The binder covers a patch of strands, loops and flanking helices on large ribosomal subunit protein eL18 from Candidatus Bathyarchaeota. The patch mixes small hydrophobic side chains with charged ones, and the binder is a 121-residue nanobody. Structures are computed rather than measured, and every verdict on binding comes from a prediction of the interface.

Target sequence: MKNPELVSTIRALEKASRGGAALWRALAEELKRPRRARAEVNLSRIDRHSKEGDVIAVPGKVLGSGALSHPLTIAAFSFSRTARQKIHQSDGKAITLRELLSSNVEPSRIKILK

Starting nanobody: QVQLQESGGGLVQAGGSLRLSCTTSGFDVLALLMSWFRQAPGEEREFVGAIRIVSGKTDYADSVKGRFTISRDNAKNTFYLQMNSLKTEDTAVYYCARSGRFSRDGPYDVWGQGTQVTVSS

Computed backbone of the complex, before any changes:
Amino acid sequence: MKNPELVSTIRALEKASRGGAALWRALAEELKRPRRARAEVNLSRIDRHSKEGDVIAVPGKVLGSGALSHPLTIAAFSFSRTARQKIHQSDGKAITLRELLSSNVEPSRIKILK
Amino acid sequence: QVQLQESGGGLVQAGGSLRLSCTTSGFDVLALLMSWFRQAPGEEREFVGAIRIVSGKTDYADSVKGRFTISRDNAKNTFYLQMNSLKTEDTAVYYCARSGRFSRDGPYDVWGQGTQVTVSS
Repeated sequence: MKNPELVSTIRALEKASRGGAALWRALAEELKRPRRARAEVNLSRIDRHSKEGDVIAVPGKVLGSGALSHPLTIAAFSFSRTARQKIHQSDGKAITLRELLSSNVEPSRIKILK
Repeated sequence: QVQLQESGGGLVQAGGSLRLSCTTSGFDVLALLMSWFRQAPGEEREFVGAIRIVSGKTDYADSVKGRFTISRDNAKNTFYLQMNSLKTEDTAVYYCARSGRFSRDGPYDVWGQGTQVTVSS
């Protein structure tokens, strides 16, 4: 709640949601949840729900359990060290939600996973 | 939205070298593969080589293996095609293109406008 990076991220997502795409509000609302209720998603779950080249947004933390069978761009609030390593080993990208916003990727290309 | 810009083309004698650059206009979250293609007048566009953006692994057409090298400078959002031991048959317009897939066959959804390379004998 008082994490300045989290507050800044929520504010950026809310600002973007006023431009029309519901995806940004959905991500912001998930991040506003109490810390214990925020998403923590393992790579195995991401792998099962994605295909090569997908852009996955996690409104929370990505954890390193499991493996990725294909390259992905994964945006999240945070990543474990193991998750970052495995994402890069699969030729994918681990980026922040703010980096995703500044990329101007069309919201229809982005899949939320929580 | 992301744009690609080639530079570095020109006239060079056979046996010479030339380095092409491909610069992206911004942060490209969709890109997984950056490839070089070339097209001579009246010919089909030909794959030259590719680099996987994260790992840096490269792949080359047989016609250029050992002579051409692809590299990158992540700090500058720039990819390079170093062309050595140039032959007259390397004369073409060279394009860079990016894909969200690892297949060298594409699809490629962003292309540069191209840069002319002319190799004289």

Numbering runs sequentially along each chain, without an antibody scheme. In the starting model, the binder's CDR1 makes backbone hydrogen bonds to target T73 and K93 and lays hydrophobic side chains around target P71, I95 and V105. CDR2 gathers around target D91, and CDR3 reaches target E52 and P71. Each mutant is built on the best design so far, and every swap is in the binder.

The first mutant carries L32S and V54S. L32 rests on target P71, and V54 lies against target H88, D91 and K93. The predicted outcome is a far looser binder than the start, which stays in place. No reliable pose emerges. Serine is small and polar, so lost hydrophobic contact at either site is a plausible cause.

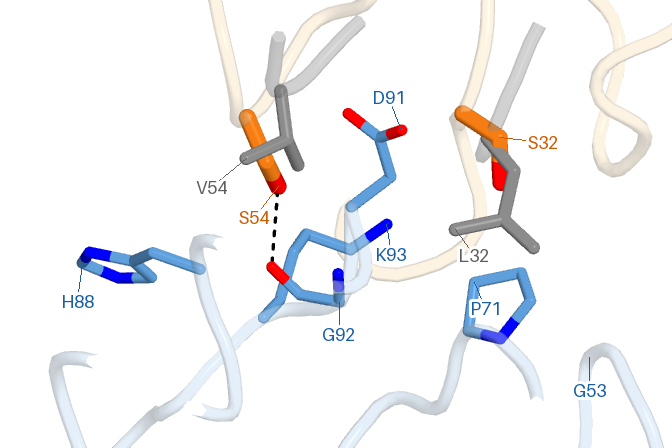
L32S and V54S near target P71, H88, D91 and K93, with old side chains in gray, new ones in orange and target residues in blue. Only one of the repeated predictions is pictured each time, with dashes for its possible hydrogen bonds; the text follows the consensus of the predictions, so the two can differ.

Next come L32R, at the contact with target P71, and G100N, where the glycine grazes target G53. With these swaps, predicted binding weakens sharply. The model cannot place the binder with confidence. Both new side chains are larger and more polar, and may fit poorly against these target loops.

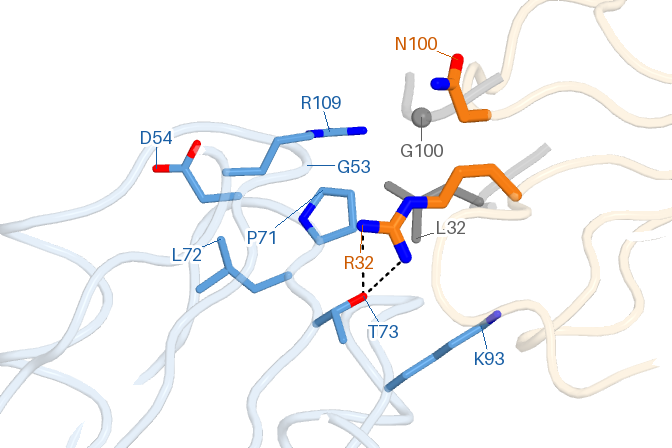
L32R and G100N beside target G53, P71 and T73.

V29N is paired with R101Y. V29 sits among target T73, I95, S103 and V105, its backbone bonded to T73, while R101 only brushes target E52. The pair appears highly detrimental to predicted binding. N29 keeps only I95, and although Y101 meets target G53 and R109, binder L30 leaves R109, L32 leaves P71 and F102 loses its bond to E52. A polar amide probably suits the valine's site poorly.

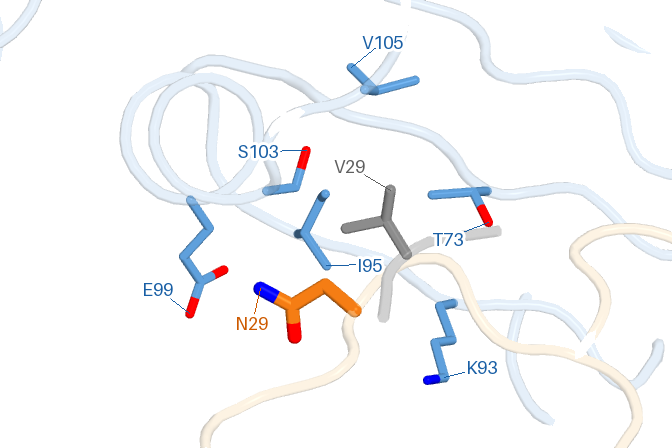
V29N among target T73, I95, S103 and V105.

R52H and S55R change the partners of target D91, which forms a salt bridge with R52 and hydrogen bonds with S55. The mutant is predicted to be far looser than the best design so far. H52 hardly reaches D91, while R55 takes over the salt bridge, contacts target H88 and bonds to the backbone of target Q89. These contacts do not explain the loss, though the position of the salt bridge may matter.

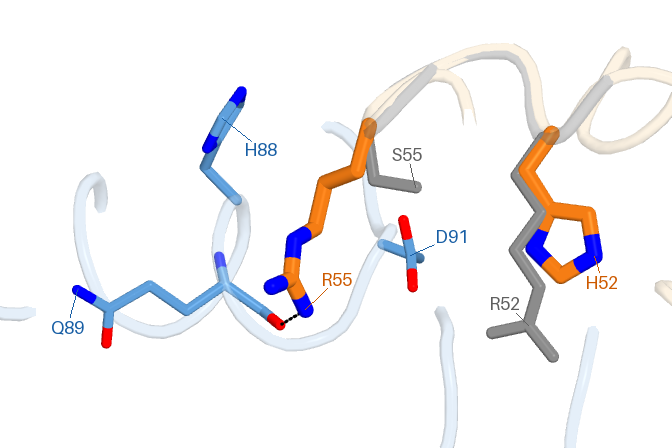
S55R and R52H with target H88, Q89 and D91.

V29E and R52Y replace the valine by target I95 and V105 and the arginine paired with target D91. With both, modelled binding falls steeply, and the pose is uncertain. Placing a charge among hydrophobic groups and removing a salt bridge could each be costly.

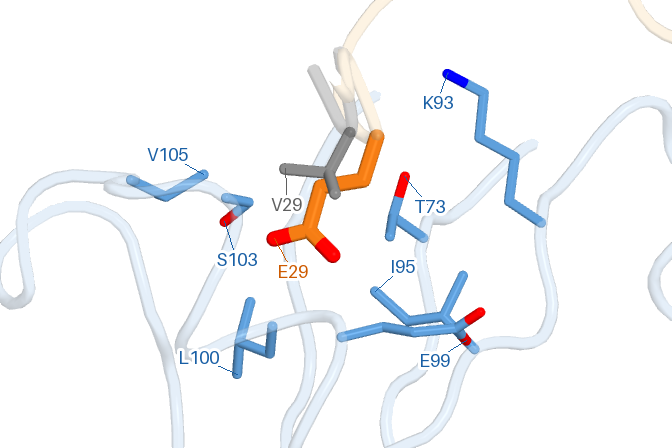
V29E laid onto the earlier design's pose, near target T73, I95 and V105.

V29L alters the same valine, together with F102D. F102 leans on target P71 and D91 and bonds through its backbone to target E52. The combination appears very harmful to predicted binding, and gives no dependable pose. Aspartate may be repelled by target E52 and D91, so the leucine cannot be judged separately.

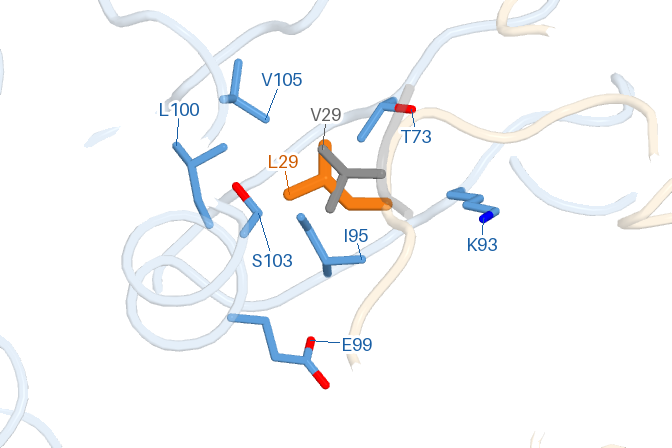
V29L near target T73, I95, S103 and V105.

L30W comes with I53F. L30 contacts target V105 and R109, and I53 skims target K93. The computed outcome is a much looser binder, with no settled placement. One or both rings may be too bulky for their sites.

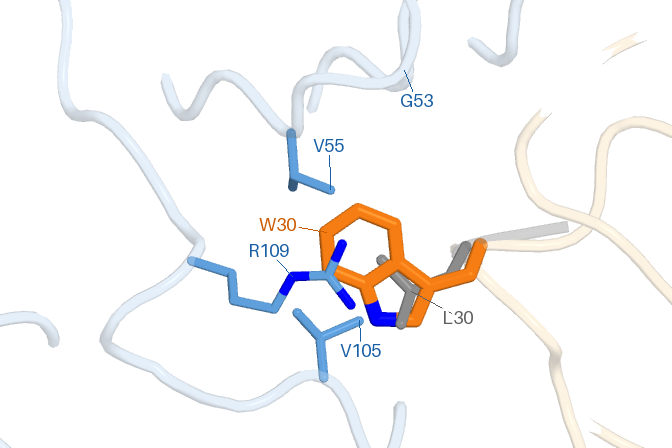
L30W beside target G53, V55, V105 and R109.

In F27Y with V54E, the phenylalanine lightly touches target I95, E99 and S103, and the valine lies on target H88, D91 and K93. With these swaps, predicted binding weakens greatly. There is no trustworthy pose to inspect, but glutamate next to target D91 would bring like charges together.

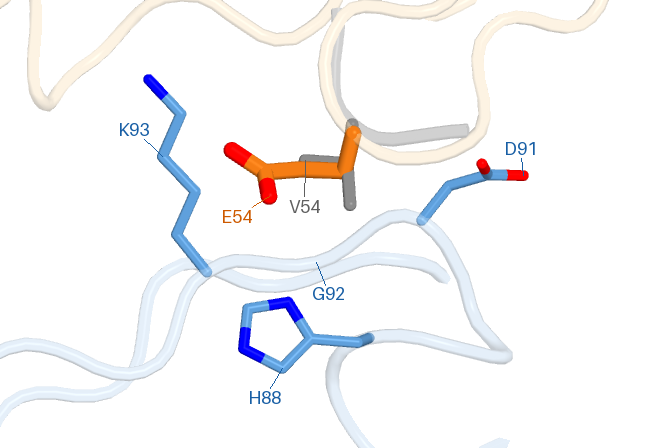
V54E with target H88, D91, G92 and K93.

L32H and R101K change the leucine on target P71 and the arginine at the edge of target E52. They appear strongly detrimental to modelled binding. H32 trades P71 for a hydrogen bond to target T73 and contact with K93, while K101 sits near the like charge of target R109. Binder V29 loses V105, L30 loses R109 and F102 loses its backbone bond to E52. Added packing by R52 and F102 apparently cannot compensate.

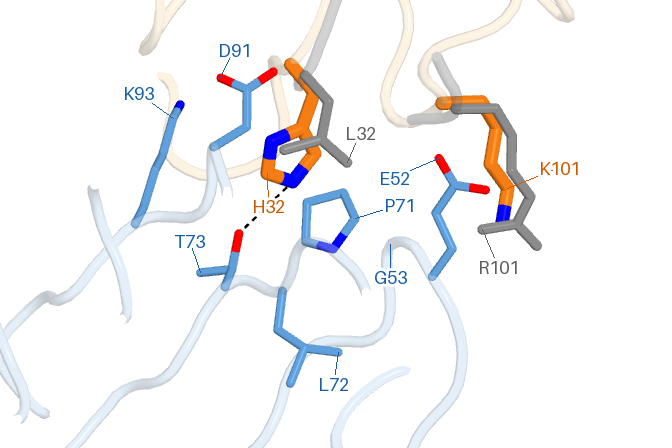
L32H and R101K near target E52, P71, T73 and K93.

A31D now accompanies V54E. The backbone of A31 bonds to target K93, which V54 also touches. The binder is predicted to be far looser than the best design so far, and its pose is unresolved. V54E has now fared badly with different partners, which casts suspicion on it without isolating it.

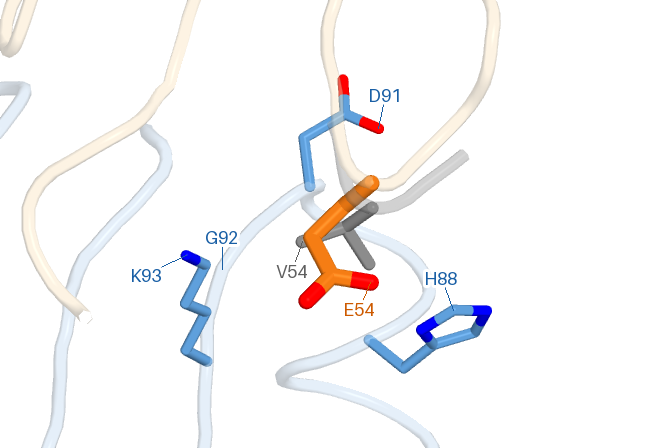
V54E against target H88, D91 and K93.

L32W and R52K alter the contact with target P71 and the salt bridge to target D91. With this pair, computed binding drops heavily, and no convincing complex forms. Tryptophan may crowd the proline, and lysine keeps the charge but lacks arginine's reach and broad hydrogen-bonding head.

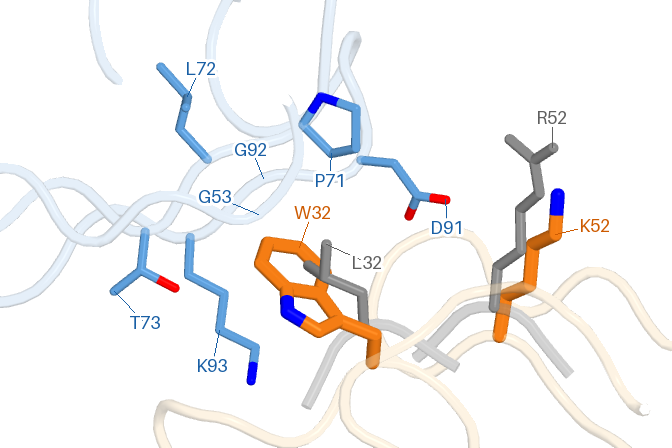
L32W and R52K around target P71, T73, D91 and K93.

G100A and F102L both lie in CDR3, where G100 grazes target G53 and F102 covers target P71 and D91. The pair appears beneficial to predicted binding and is carried forward as the best design so far. A100 still only grazes G53, and L102 keeps the same packing and the backbone bond to target E52. The contacts do not explain the gain; alanine may stiffen the loop, or leucine may fit more easily.

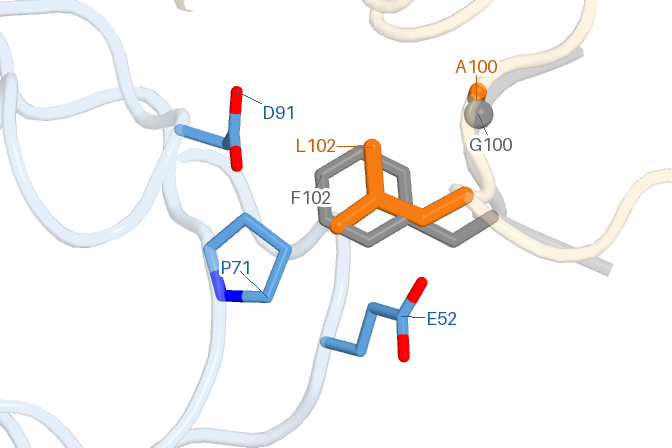
F102L and G100A with target E52, P71 and D91.

On this new background, V54I and L102Y enlarge the residues lying on target H88, D91 and K93 and on target P71 and D91, respectively. The predicted outcome is a far looser binder, without a reliable pose. Either site may have little room to spare, even for an added methyl or a hydroxyl-bearing ring.

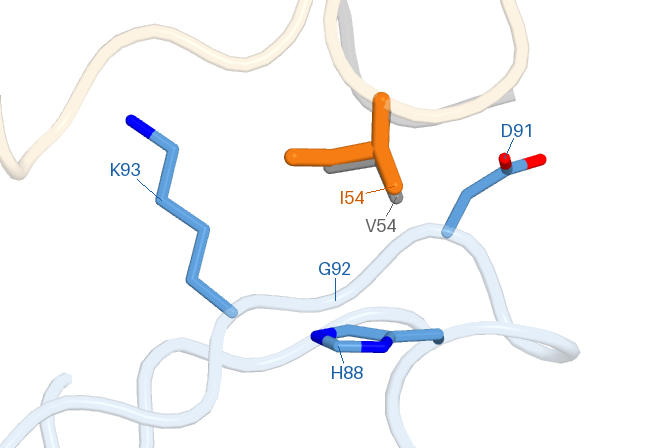
V54I beside target H88, D91, G92 and K93.

V29L returns alongside L32F. V29 contacts target T73, I95, S103 and V105, with backbone bonds now to both T73 and K93, and L32 rests on target P71. With these swaps, predicted binding weakens severely, and the model finds no firm placement. Both residues remain hydrophobic, which suggests that size and shape matter here too.

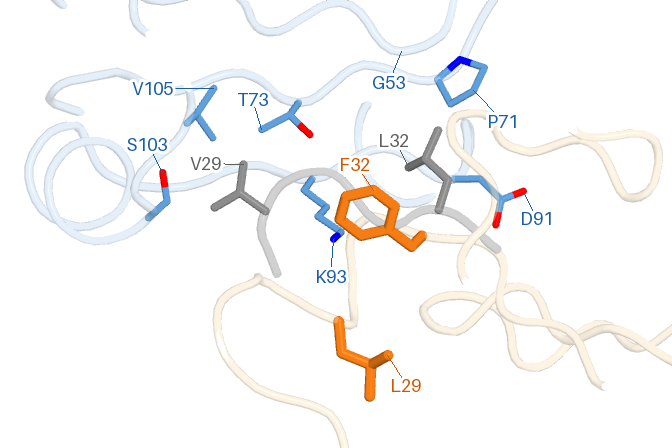
V29L and L32F laid onto the earlier design's pose, near target P71, T73, K93 and V105.

V29A and L102A trim the valine by target I95 and V105 and the leucine on target P71 and D91. The pair appears detrimental to predicted binding, plainly though not drastically. A29 makes only glancing contacts, and A102 keeps P71 and the bond to E52 but loses D91. Binder L32 gains target G92 and K93, while L30 leaves target R109. The shorter side chains probably leave their sites underfilled.

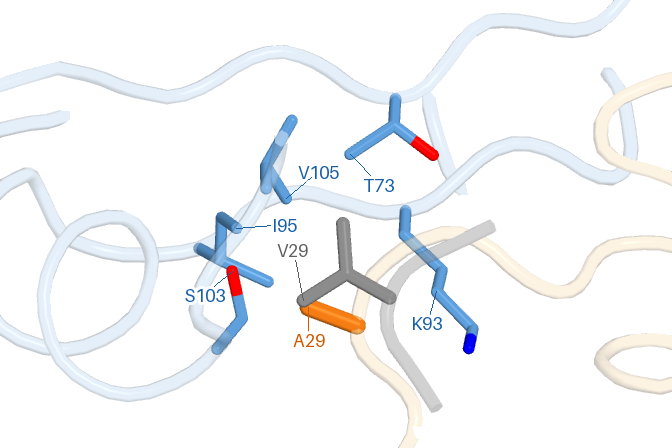
V29A among target T73, K93, I95, S103 and V105.

D28Y and V29Y replace neighbours whose backbones bond to target K93 and, for V29, also T73. The mutant is computed to be far looser than the best design so far. Those bonds disappear: Y28 scarcely meets K93, and Y29 lies on target I95, E99 and S103. Binder L30 exchanges target R109 for V55. The rings likely push CDR1 off the target's strands.

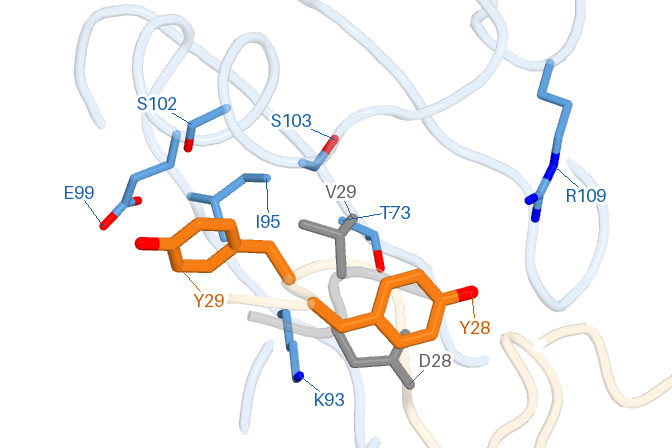
V29Y and D28Y near target T73, K93, I95, E99 and S103.

A100V and L102K revisit the light touch on target G53 and the packing against target P71 and D91. With them, modelled binding weakens sharply, leaving no credible pose. Despite the acidic target residues nearby, lysine may cover the proline poorly, or valine may crowd the loop.

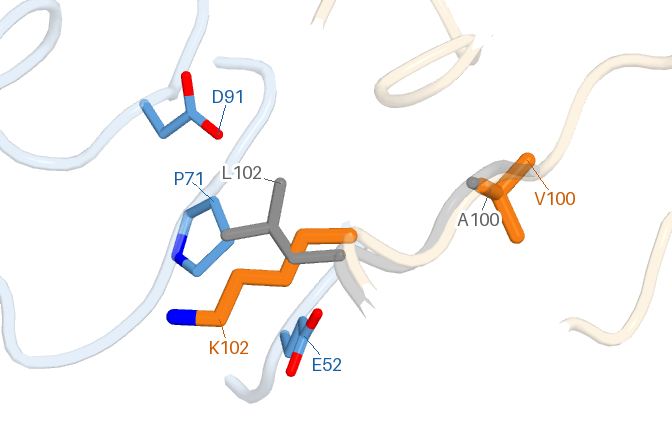
L102K and A100V with target E52, P71 and D91.

L30F is combined with I53S. L30 lies on target V105 and R109, while I53 has no lasting target contact. The pair appears beneficial to predicted binding, and both swaps join the best design so far. F30 keeps those contacts and adds target V55, and S53 stays free of steady contact. The gain comes although binder V29 loses I95, S103 and its bond to K93, and binder R98 nears the like charge of target R109. The ring's wider coverage is a plausible cause, but the serine may contribute.

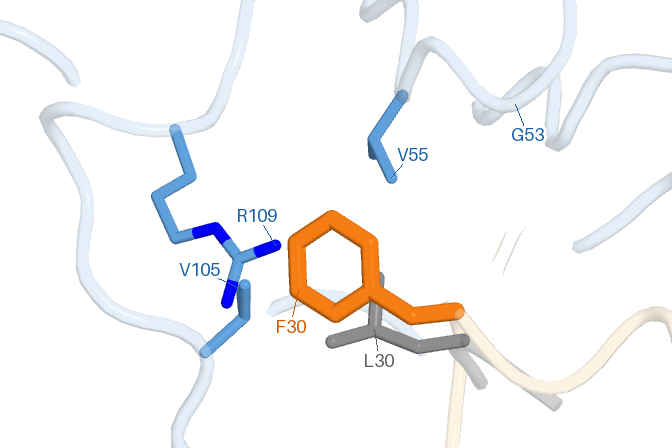
L30F beside target G53, V55, V105 and R109.

F30Y and V54H change the ring on target V55, V105 and R109 and the valine on target H88, D91 and K93. The predicted outcome is a far looser binder than the best design so far. Y30 adds target N104 and a hydrogen bond to the backbone of E106, H54 bonds to target H88 and G92, and binder F27 and D28 bond to N104. However, position 54 leaves target D91, and binder S55 loses its backbone bond there. The new polar contacts may not repay a disturbed hold on D91.

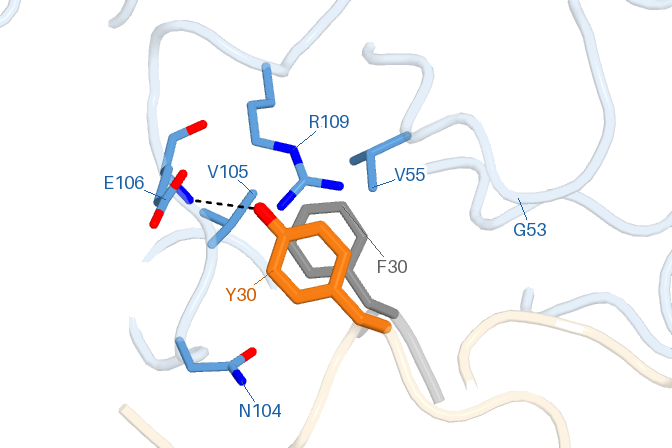
F30Y with target V55, N104, V105, E106 and R109.

The best design overall carries L30F, I53S, G100A and F102L. It is predicted to bind far better than the start, with a confidently modelled interface.

Final nanobody: QVQLQESGGGLVQAGGSLRLSCTTSGFDVFALLMSWFRQAPGEEREFVGAIRSVSGKTDYADSVKGRFTISRDNAKNTFYLQMNSLKTEDTAVYYCARSARLSRDGPYDVWGQGTQVTVSS

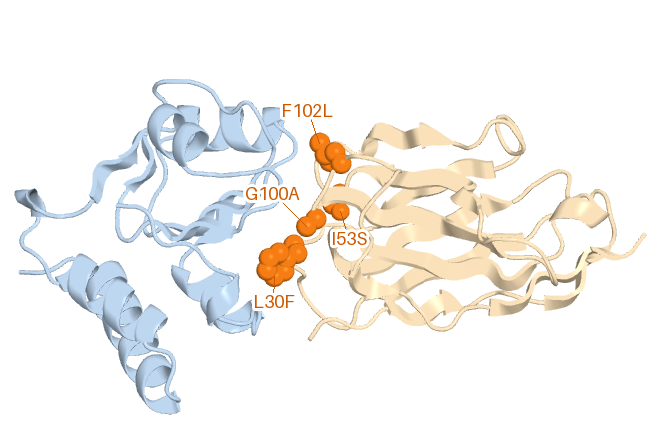
The whole final complex, with the target in pale blue, the binder in pale orange and the side chains that differ from the start as orange spheres.

Against this target, the predictions favor a CDR1 whose backbone bonds to target T73 and K93 through binder D28, V29 and A31, with closely sized hydrophobic side chains around it. These are valine at 29 against target V105, phenylalanine at 30 across target V55, V105 and R109, and leucine at 32 on target P71, with binder F27 resting on target I95. Around target D91, they favor arginine at 52 for the salt bridge, serine at 55 for hydrogen bonds and a compact valine at 54. In CDR3, they favor alanine at 100 together with leucine at 102, which covers target P71 and D91 and bonds through its backbone to target E52. Binder R101 also lies against E52, and binder D109 forms a salt bridge with target R109.

Because the swaps come in pairs, preferences at single positions remain inferences. The predictions disfavor mutants with polar, charged or larger residues at 29, 32 and 54, charge or tyrosine at 102, tryptophan or tyrosine at 30, alanine at both 29 and 102, or a replacement for R52. They favor modest hydrophobic adjustments that preserve the bonds to target T73, K93, D91 and E52 over new contacts gained at the expense of those bonds.